Scientist: The target is a bacterial Roadblock/LAMTOR2 domain-containing protein: MPFKAILKTLVEKTRGATGAILLDWEGEAVADFSKISDIDLPAIGAHKDIILNRTRDALTRLKGENMSPNAFIGDGVKTIGISTELAKIALSTIKEGYYLVVTMEKNKPLGMAFFESKKAIKDIEREMG
The starting nanobody, numbered sequentially along its chain, is: QVQLQESGGGLVQAGGSLRLSCAASGTISSFNGMGWYRQAPGKERELVAGISKRGRRIYADSVKSRFTISRDNAKNTVYLQMNSLKPEDTAVYYCAARQHGPGFKRYWGQGTQVTVSS

Here is the predicted structure of the unmutated complex.
């Protein structure tokens, strides 16, 4: 429950953010929040699932394909910015292999998403214990 | 209810090896992941190695190539093989499991001391 409240604050504070998702190291959603209602809108849900699955796939390939000791495993918070024709995605790593993903309107800057993500990650990591 | 029991810690010379074991009781198949954490004096507890439900493995940068995590589902046991040990590996090592069912839950073992002398 507290994770969803943290994600809500993150999305509401970030101009242009449309949603946020906390993912575990297998890519399963622990919590999410979206400004777009899923009530009676399957097309919006399908777009959200596509973005999340692509992000999970990309992160999995990056982590699985790189054998470098410095690559993507437990070495601190790292960020990935993805720009698509539909949206921008700010992905940040969290302790213990968790990931925070923020979705953004395509014409908004990713910098605010990363800035606000750093704040949210502090709260998330505290709640993780 | 889940209980985790570590074993295999001890004193070892630098360059040596230890194998930690973590036996789990209860419903282990419901875990989203298991792993090993360590806490050195004056430092925060940190993830050393993790293994996901589907067998994906994650290592801290400082121990990759030297440590190997594995799991035996039949014995409900997770192992940490620690090779080429260094004095900076000295810490209490904790087994942990995570479950994302109703509510978020994390279970900890009681810890086992690993001491690497130079």
């Amino acid at each position: 429950m507290p994770f969803k409240a943290i994600l809500k604050t993150l999305v509401e504070k970030t101009r242009g953010a449309t949603g946020a998702i906390l993912l575990d190291w297998e890519g399963e959603a622990v919590a999410d929040f979206s400004k777009i209602s899923d009530i009676d809108l399957p097309a919006i849900g399908a777009h959200k699932d596509i973005i999340l699955n692509r992000t999970r796939d990309a992160l999995t390939r990056l982590k699985g394909e790189n054998m470098s000791p410095n690559a993507f495993i437990g070495d601190g918070v790292k960020t990935i910015g993805i720009s698509t024709e539909l949206a921008k995605i700010a992905l940040s790593t969290i302790k213990e292999g968790y990931y925070l993903v923020v979705t953004m309107e395509k014409n908004k800057p990713l910098g605010m998403a990363f800035f606000e993500s750093k704040k949210a990650i502090k709260d998330i990591e505290r709640e993780m214990g | 209810q889940v209980q985790l029991q570590e074993s295999g810690g001890g004193l070892v010379q630098a360059g040596g090896s230890l194998r930690l074991s973590c036996a789990a009781s209860g419903t282990i198949s419901s875990f989203n992941g298991m792993g090993w954490y360590r806490q050195a004096p004056g430092k925060e507890r940190e993830l050393v190695a993790g293994i996901s439900k589907r067998g994906r493995r994650i290592y801290a940068d400082s121990v990759k190539s030297r440590f190997t995590i594995s799991r035996d589902n039949a014995k409900n046991t997770v192992y940490l093989q620690m090779n080429s040990l260094k004095p900076e590996d000295t810490a209490v090592y904790y087994c942990a499991a995570r479950q994302h069912g109703p509510g978020f839950k994390r279970y900890w073992g009681q810890g086992t001391q690993v001491t690497v002398s130079s």

Colleague: All structures and outcomes here are computed rather than measured, with each effect coming from a comparison of predicted interfaces.

Scientist: The binder's R56, in CDR2, hydrogen-bonds to the backbone of target W25. Does R56Y disrupt association?

Colleague: Yes, it is predicted to. The candidate has no reliable pose, so we keep arginine. A rigid ring may fit poorly here.

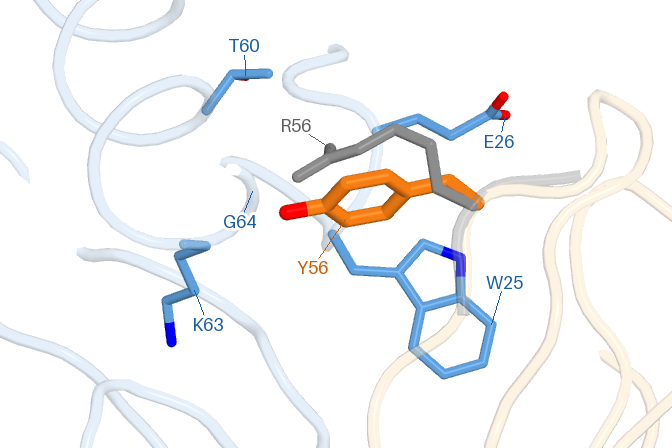
R56Y laid onto the earlier pose near target W25 and E26, with the old side chain gray, the new one orange and target residues blue. The close-ups each come from a single predicted structure, whose polar contacts are dashed; some don't hold up in repeat predictions, and the text doesn't count them.

Scientist: In CDR3, H100 rests against target D24 and V30 and hydrogen-bonds to target Y98. Is H100Y an upgrade?

Colleague: Yes, a predicted upgrade, and it becomes the baseline. Tyrosine keeps those contacts, adds a hydrogen bond to D24 and reaches target E28, although binder R54 loses its hold on target E26. The longer, hydroxyl-tipped ring probably suits this acidic loop.

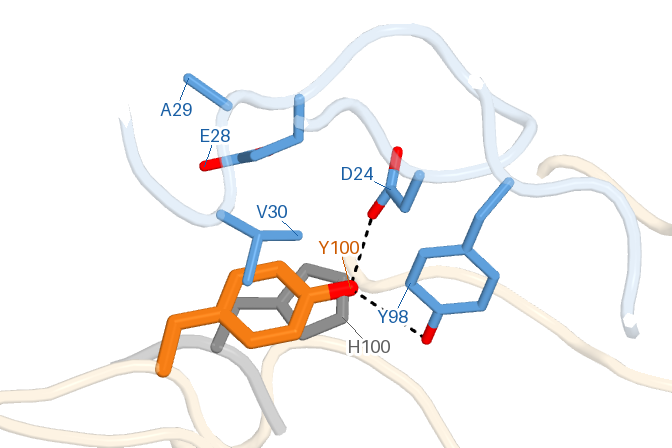
H100Y beside target D24, E28, V30 and Y98.

Scientist: Binder R56 now lies against target W25 and E26. Would R56Y make a stronger or weaker candidate on this baseline?

Colleague: Weaker, the prediction suggests, so arginine stays. Tyrosine touches E26 and makes a backbone hydrogen bond to W25, but no longer packs against it. Losing a positive charge beside E26 or adding a stiff ring could be responsible.

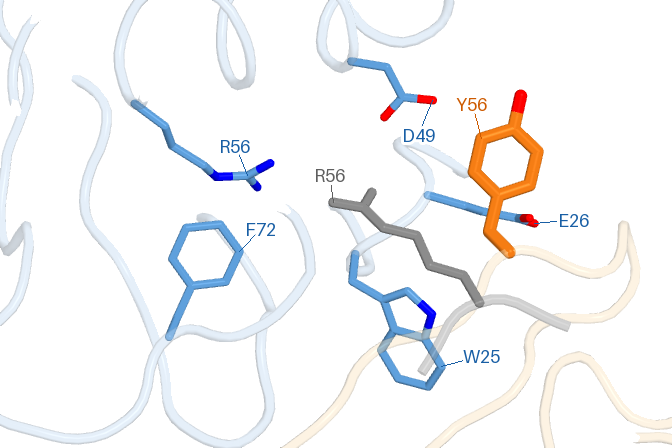
R56Y with target W25, E26 and F72.

Scientist: Y59, in CDR2, touches target N70. Does Y59L improve binding?

Colleague: No, it's modelled as roughly neutral and isn't kept. Leucine still touches N70, and its backbone pairs with that of target I73. The aromatic ring seems dispensable.

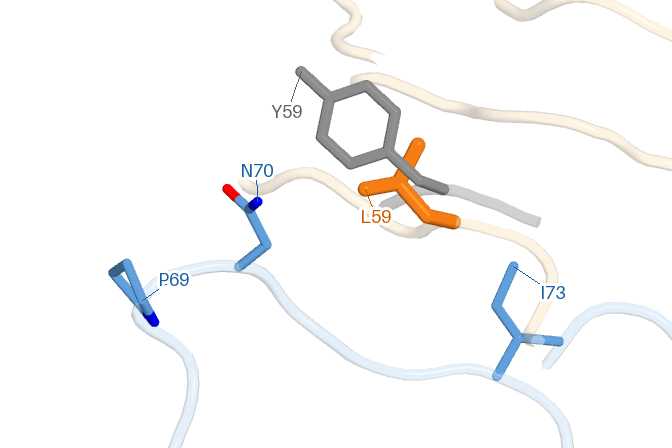
Y59L near target P69, N70 and I73.

Scientist: Its neighbor I58 nestles against target W25, F72 and I73. What is the net effect of I58L?

Colleague: No net effect is predicted, so isoleucine stays. Leucine holds the same partners and adds target A71. This hydrophobic patch apparently accepts either shape.

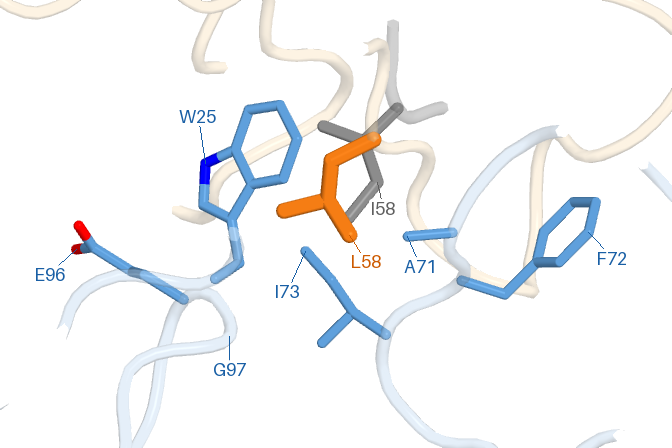
I58L among target W25, A71, F72 and I73.

Scientist: R54, also in CDR2, only grazes target E26. Is R54K tolerated without loss of affinity?

Colleague: Yes, predicted affinity is about unchanged, and the baseline stands. Lysine makes no lasting contact, but there was probably little to lose.

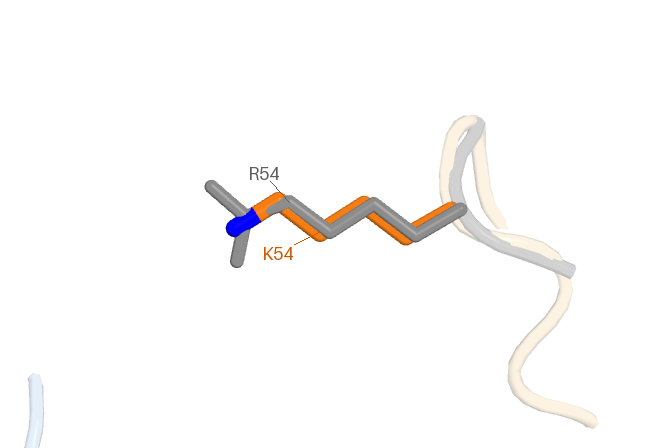
R54K, with the old binder laid onto the new pose and no target residue close enough to draw.

Scientist: R106, in CDR3, forms a salt bridge with target E96 and a hydrogen bond to the backbone of target M128. Does R106L disrupt association?

Colleague: Yes, severely in the prediction, and it is dropped. No dependable pose emerges. Leucine has neither a charge nor a side-chain hydrogen-bond donor, which likely explains the loss.

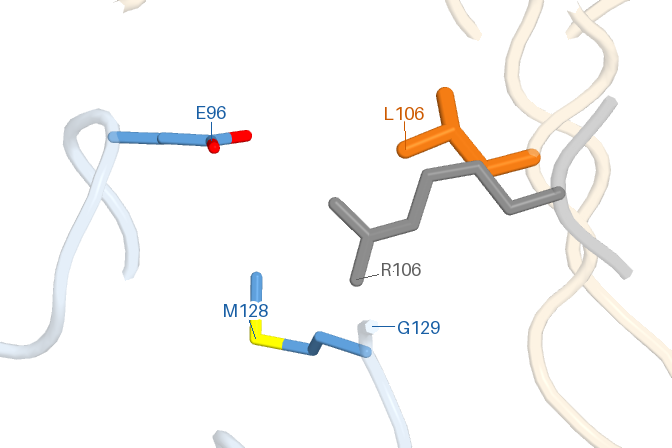
R106L near target E96, M128 and G129.

Scientist: Binder R56 contacts target W25 and E26, while Y100 hydrogen-bonds to target D24 and Y98 and touches E28 and V30. Is R56Y with Y100R an upgrade?

Colleague: No, it's a large predicted downgrade with no trustworthy pose, and neither change is kept. R56Y alone cost less, suggesting that arginine replaces the ring at 100 poorly despite the nearby acids, though Y100R isn't tested alone.

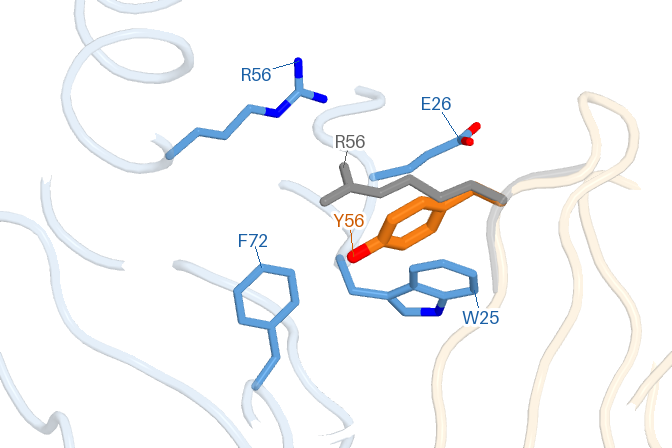
R56Y from the double change, laid onto the earlier pose near target W25, E26 and F72.

Scientist: G33, in CDR1, has no stable contact, and binder R56 still sits against target W25 and E26. Would G33N with R56S be stronger or weaker?

Colleague: Stronger, by the prediction, and both enter the baseline. N33 leans on W25 and hydrogen-bonds to target Y98. S56 touches E26 and makes a backbone hydrogen bond to W25. Elsewhere, binder R54 regains contact with E26, and binder R98 trades a salt bridge with target D24 for a hydrogen bond to the M128 backbone. Asparagine may fill a gap while serine eases crowding, but their contributions can't be separated.

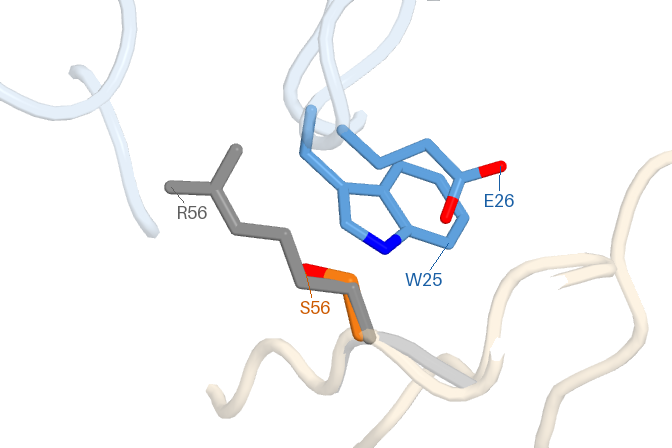
R56S beside target W25 and E26, with the old binder laid onto the new pose.

Scientist: F104, in CDR3, sits against target F3, V30, Y98 and M128. Does F104L improve binding?

Colleague: No, predicted binding is far worse, with no convincing pose, so phenylalanine stays. Leucine is hydrophobic too, so this cluster probably needs the ring's size and flat shape.

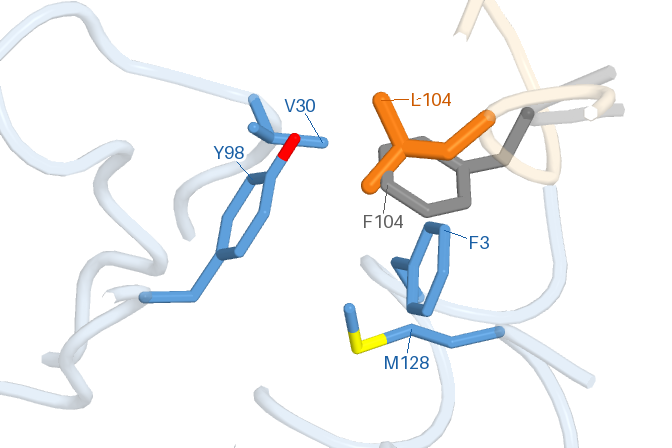
F104L among target F3, V30, Y98 and M128.

Scientist: The binder's R98, in CDR3, makes a salt bridge with target E96 and hydrogen-bonds to the M128 backbone. What is the net effect of R98T?

Colleague: A net gain in predicted binding, and it joins the baseline. Threonine only brushes target Y98. Binder S56 gains a hydrogen bond to target W25, while F104 loses contact with Y98. These contacts don't readily explain the gain. Perhaps arginine was redundant, since binder R106 also pairs with E96.

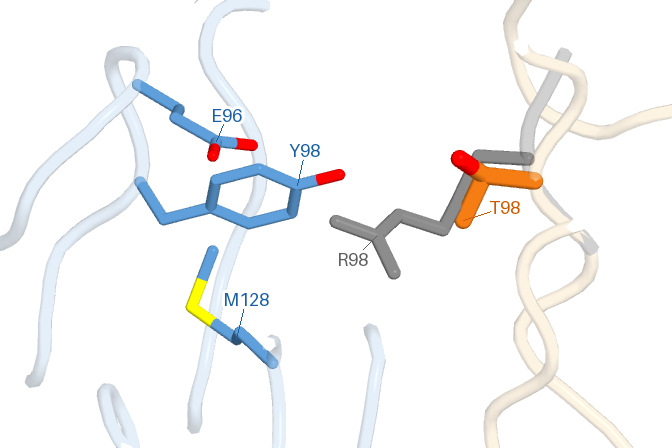
R98T near target E96, Y98 and M128.

Scientist: R54 now forms salt bridges with target E26 and E28. Y59 touches target N70 and F72, and its backbone pairs with A71 and I73. Is R54F with Y59V tolerated?

Colleague: Yes, with computed affinity about the same, so neither is adopted. F54 rests on E26 without the salt bridges. V59 loses F72 but retains N70 and the backbone pairing, which needs no particular side chain. Binder S56 also swaps a hydrogen bond with W25 for one with E26.

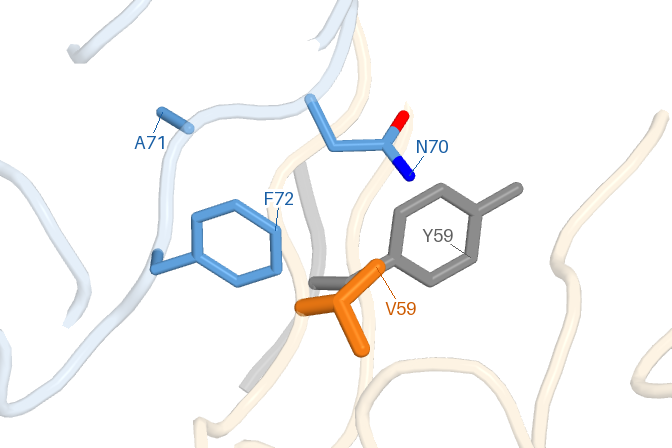
Y59V from the double change, beside target N70, A71 and F72.

Scientist: Does R54S alone, removing the charge that pairs with target E26 and E28, disrupt association?

Colleague: No, predicted association is essentially unaffected, and we keep R54. Serine hydrogen-bonds to E26, and binder K64 gains a salt bridge with target E65. Together with the lysine and phenylalanine results, this suggests that position 54 is permissive.

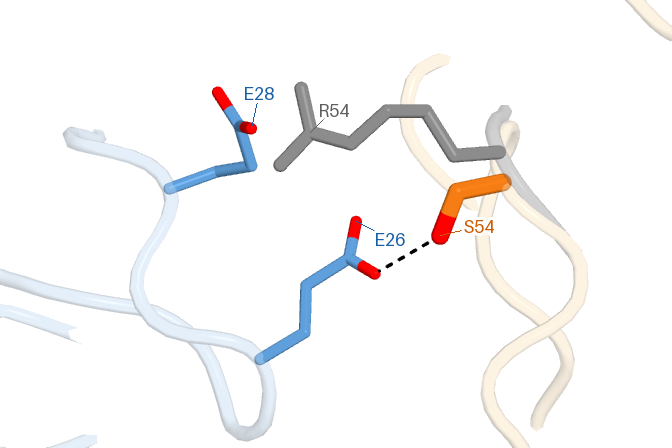
R54S beside target E26 and E28.

Scientist: I58 contacts target W25, A71, F72 and I73, and Y59 lies along target N70 to I73. Is I58L with Y59N an upgrade?

Colleague: No, it's a sideways move in the prediction and isn't carried forward. L58 retains only W25, N59 has no persistent partner, and binder S56 and K64 also lose contacts. The contacts don't explain why this costs so little, though that edge of the interface may be secondary.

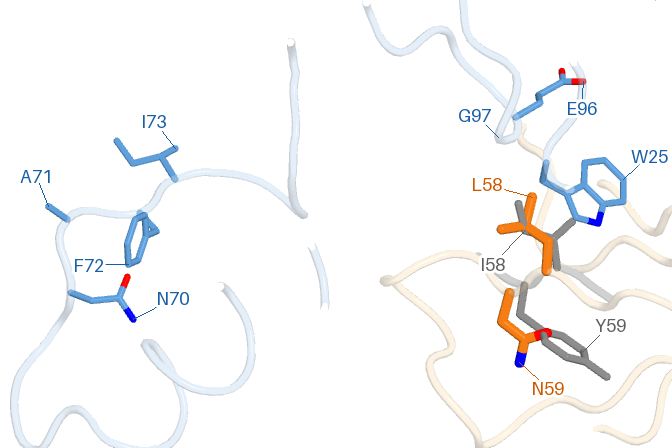
I58L and Y59N near target W25 and N70 to I73.

Scientist: F104 touches target F3, V30 and M128, and R106 pairs with target E96. Would F104Y with R106P be stronger or weaker?

Colleague: Much weaker, it is predicted, with no credible pose, so the baseline stands. Proline removes the salt bridge and constrains the backbone, while tyrosine could push a hydroxyl into a hydrophobic cluster. Either might be responsible, although losing R106 was already costly on its own.

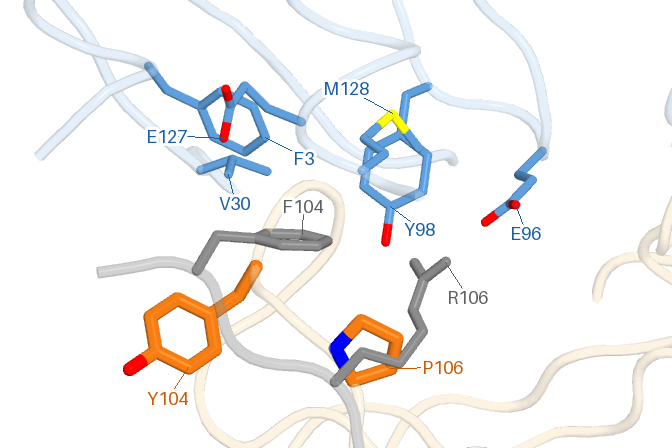
F104Y and R106P laid onto the earlier pose near target F3, V30, E96 and M128.

Scientist: Which design comes out best overall?

Colleague: The one carrying G33N, R56S, R98T and H100Y. Its predicted binding is far better than the starting design's, with moderate confidence in the interface. Its sequence is: QVQLQESGGGLVQAGGSLRLSCAASGTISSFNNMGWYRQAPGKERELVAGISKRGSRIYADSVKSRFTISRDNAKNTVYLQMNSLKPEDTAVYYCAATQYGPGFKRYWGQGTQVTVSS

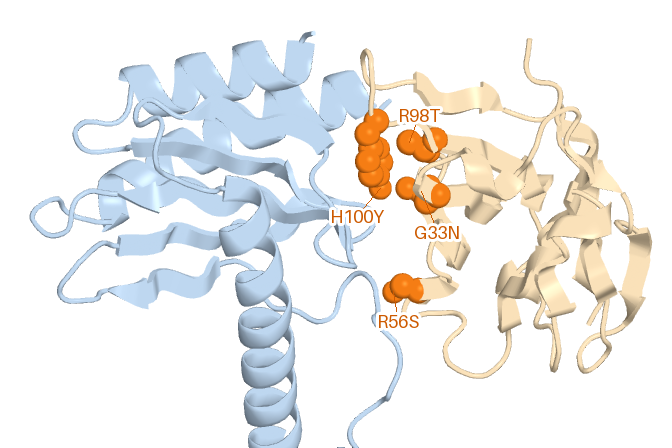
The final complex, with the target pale blue, the binder pale orange and the side chains that differ from the start as orange spheres.

Scientist: So what does this target want from a binder?

Colleague: The predictions chiefly favor three CDR3 side chains: phenylalanine at 104 against target F3, V30 and M128, arginine at 106 opposite E96, and tyrosine at 100 between D24 and Y98. They prefer threonine to arginine at binder position 98 and, as a pair, the small polar N33 and S56 around target W25.

Framework Y37 and L47 also contact E96, and CDR2's S52 contacts W25 and E26, but these are untested. Positions 54, 58 and 59 tolerate the changes tried, without benefit. The predictions argue against tyrosine at 56, leucine at 104 or 106, and the pairs R56Y with Y100R and F104Y with R106P. Even against these acidic loops, they favor a well-placed positive charge over simply having more of them.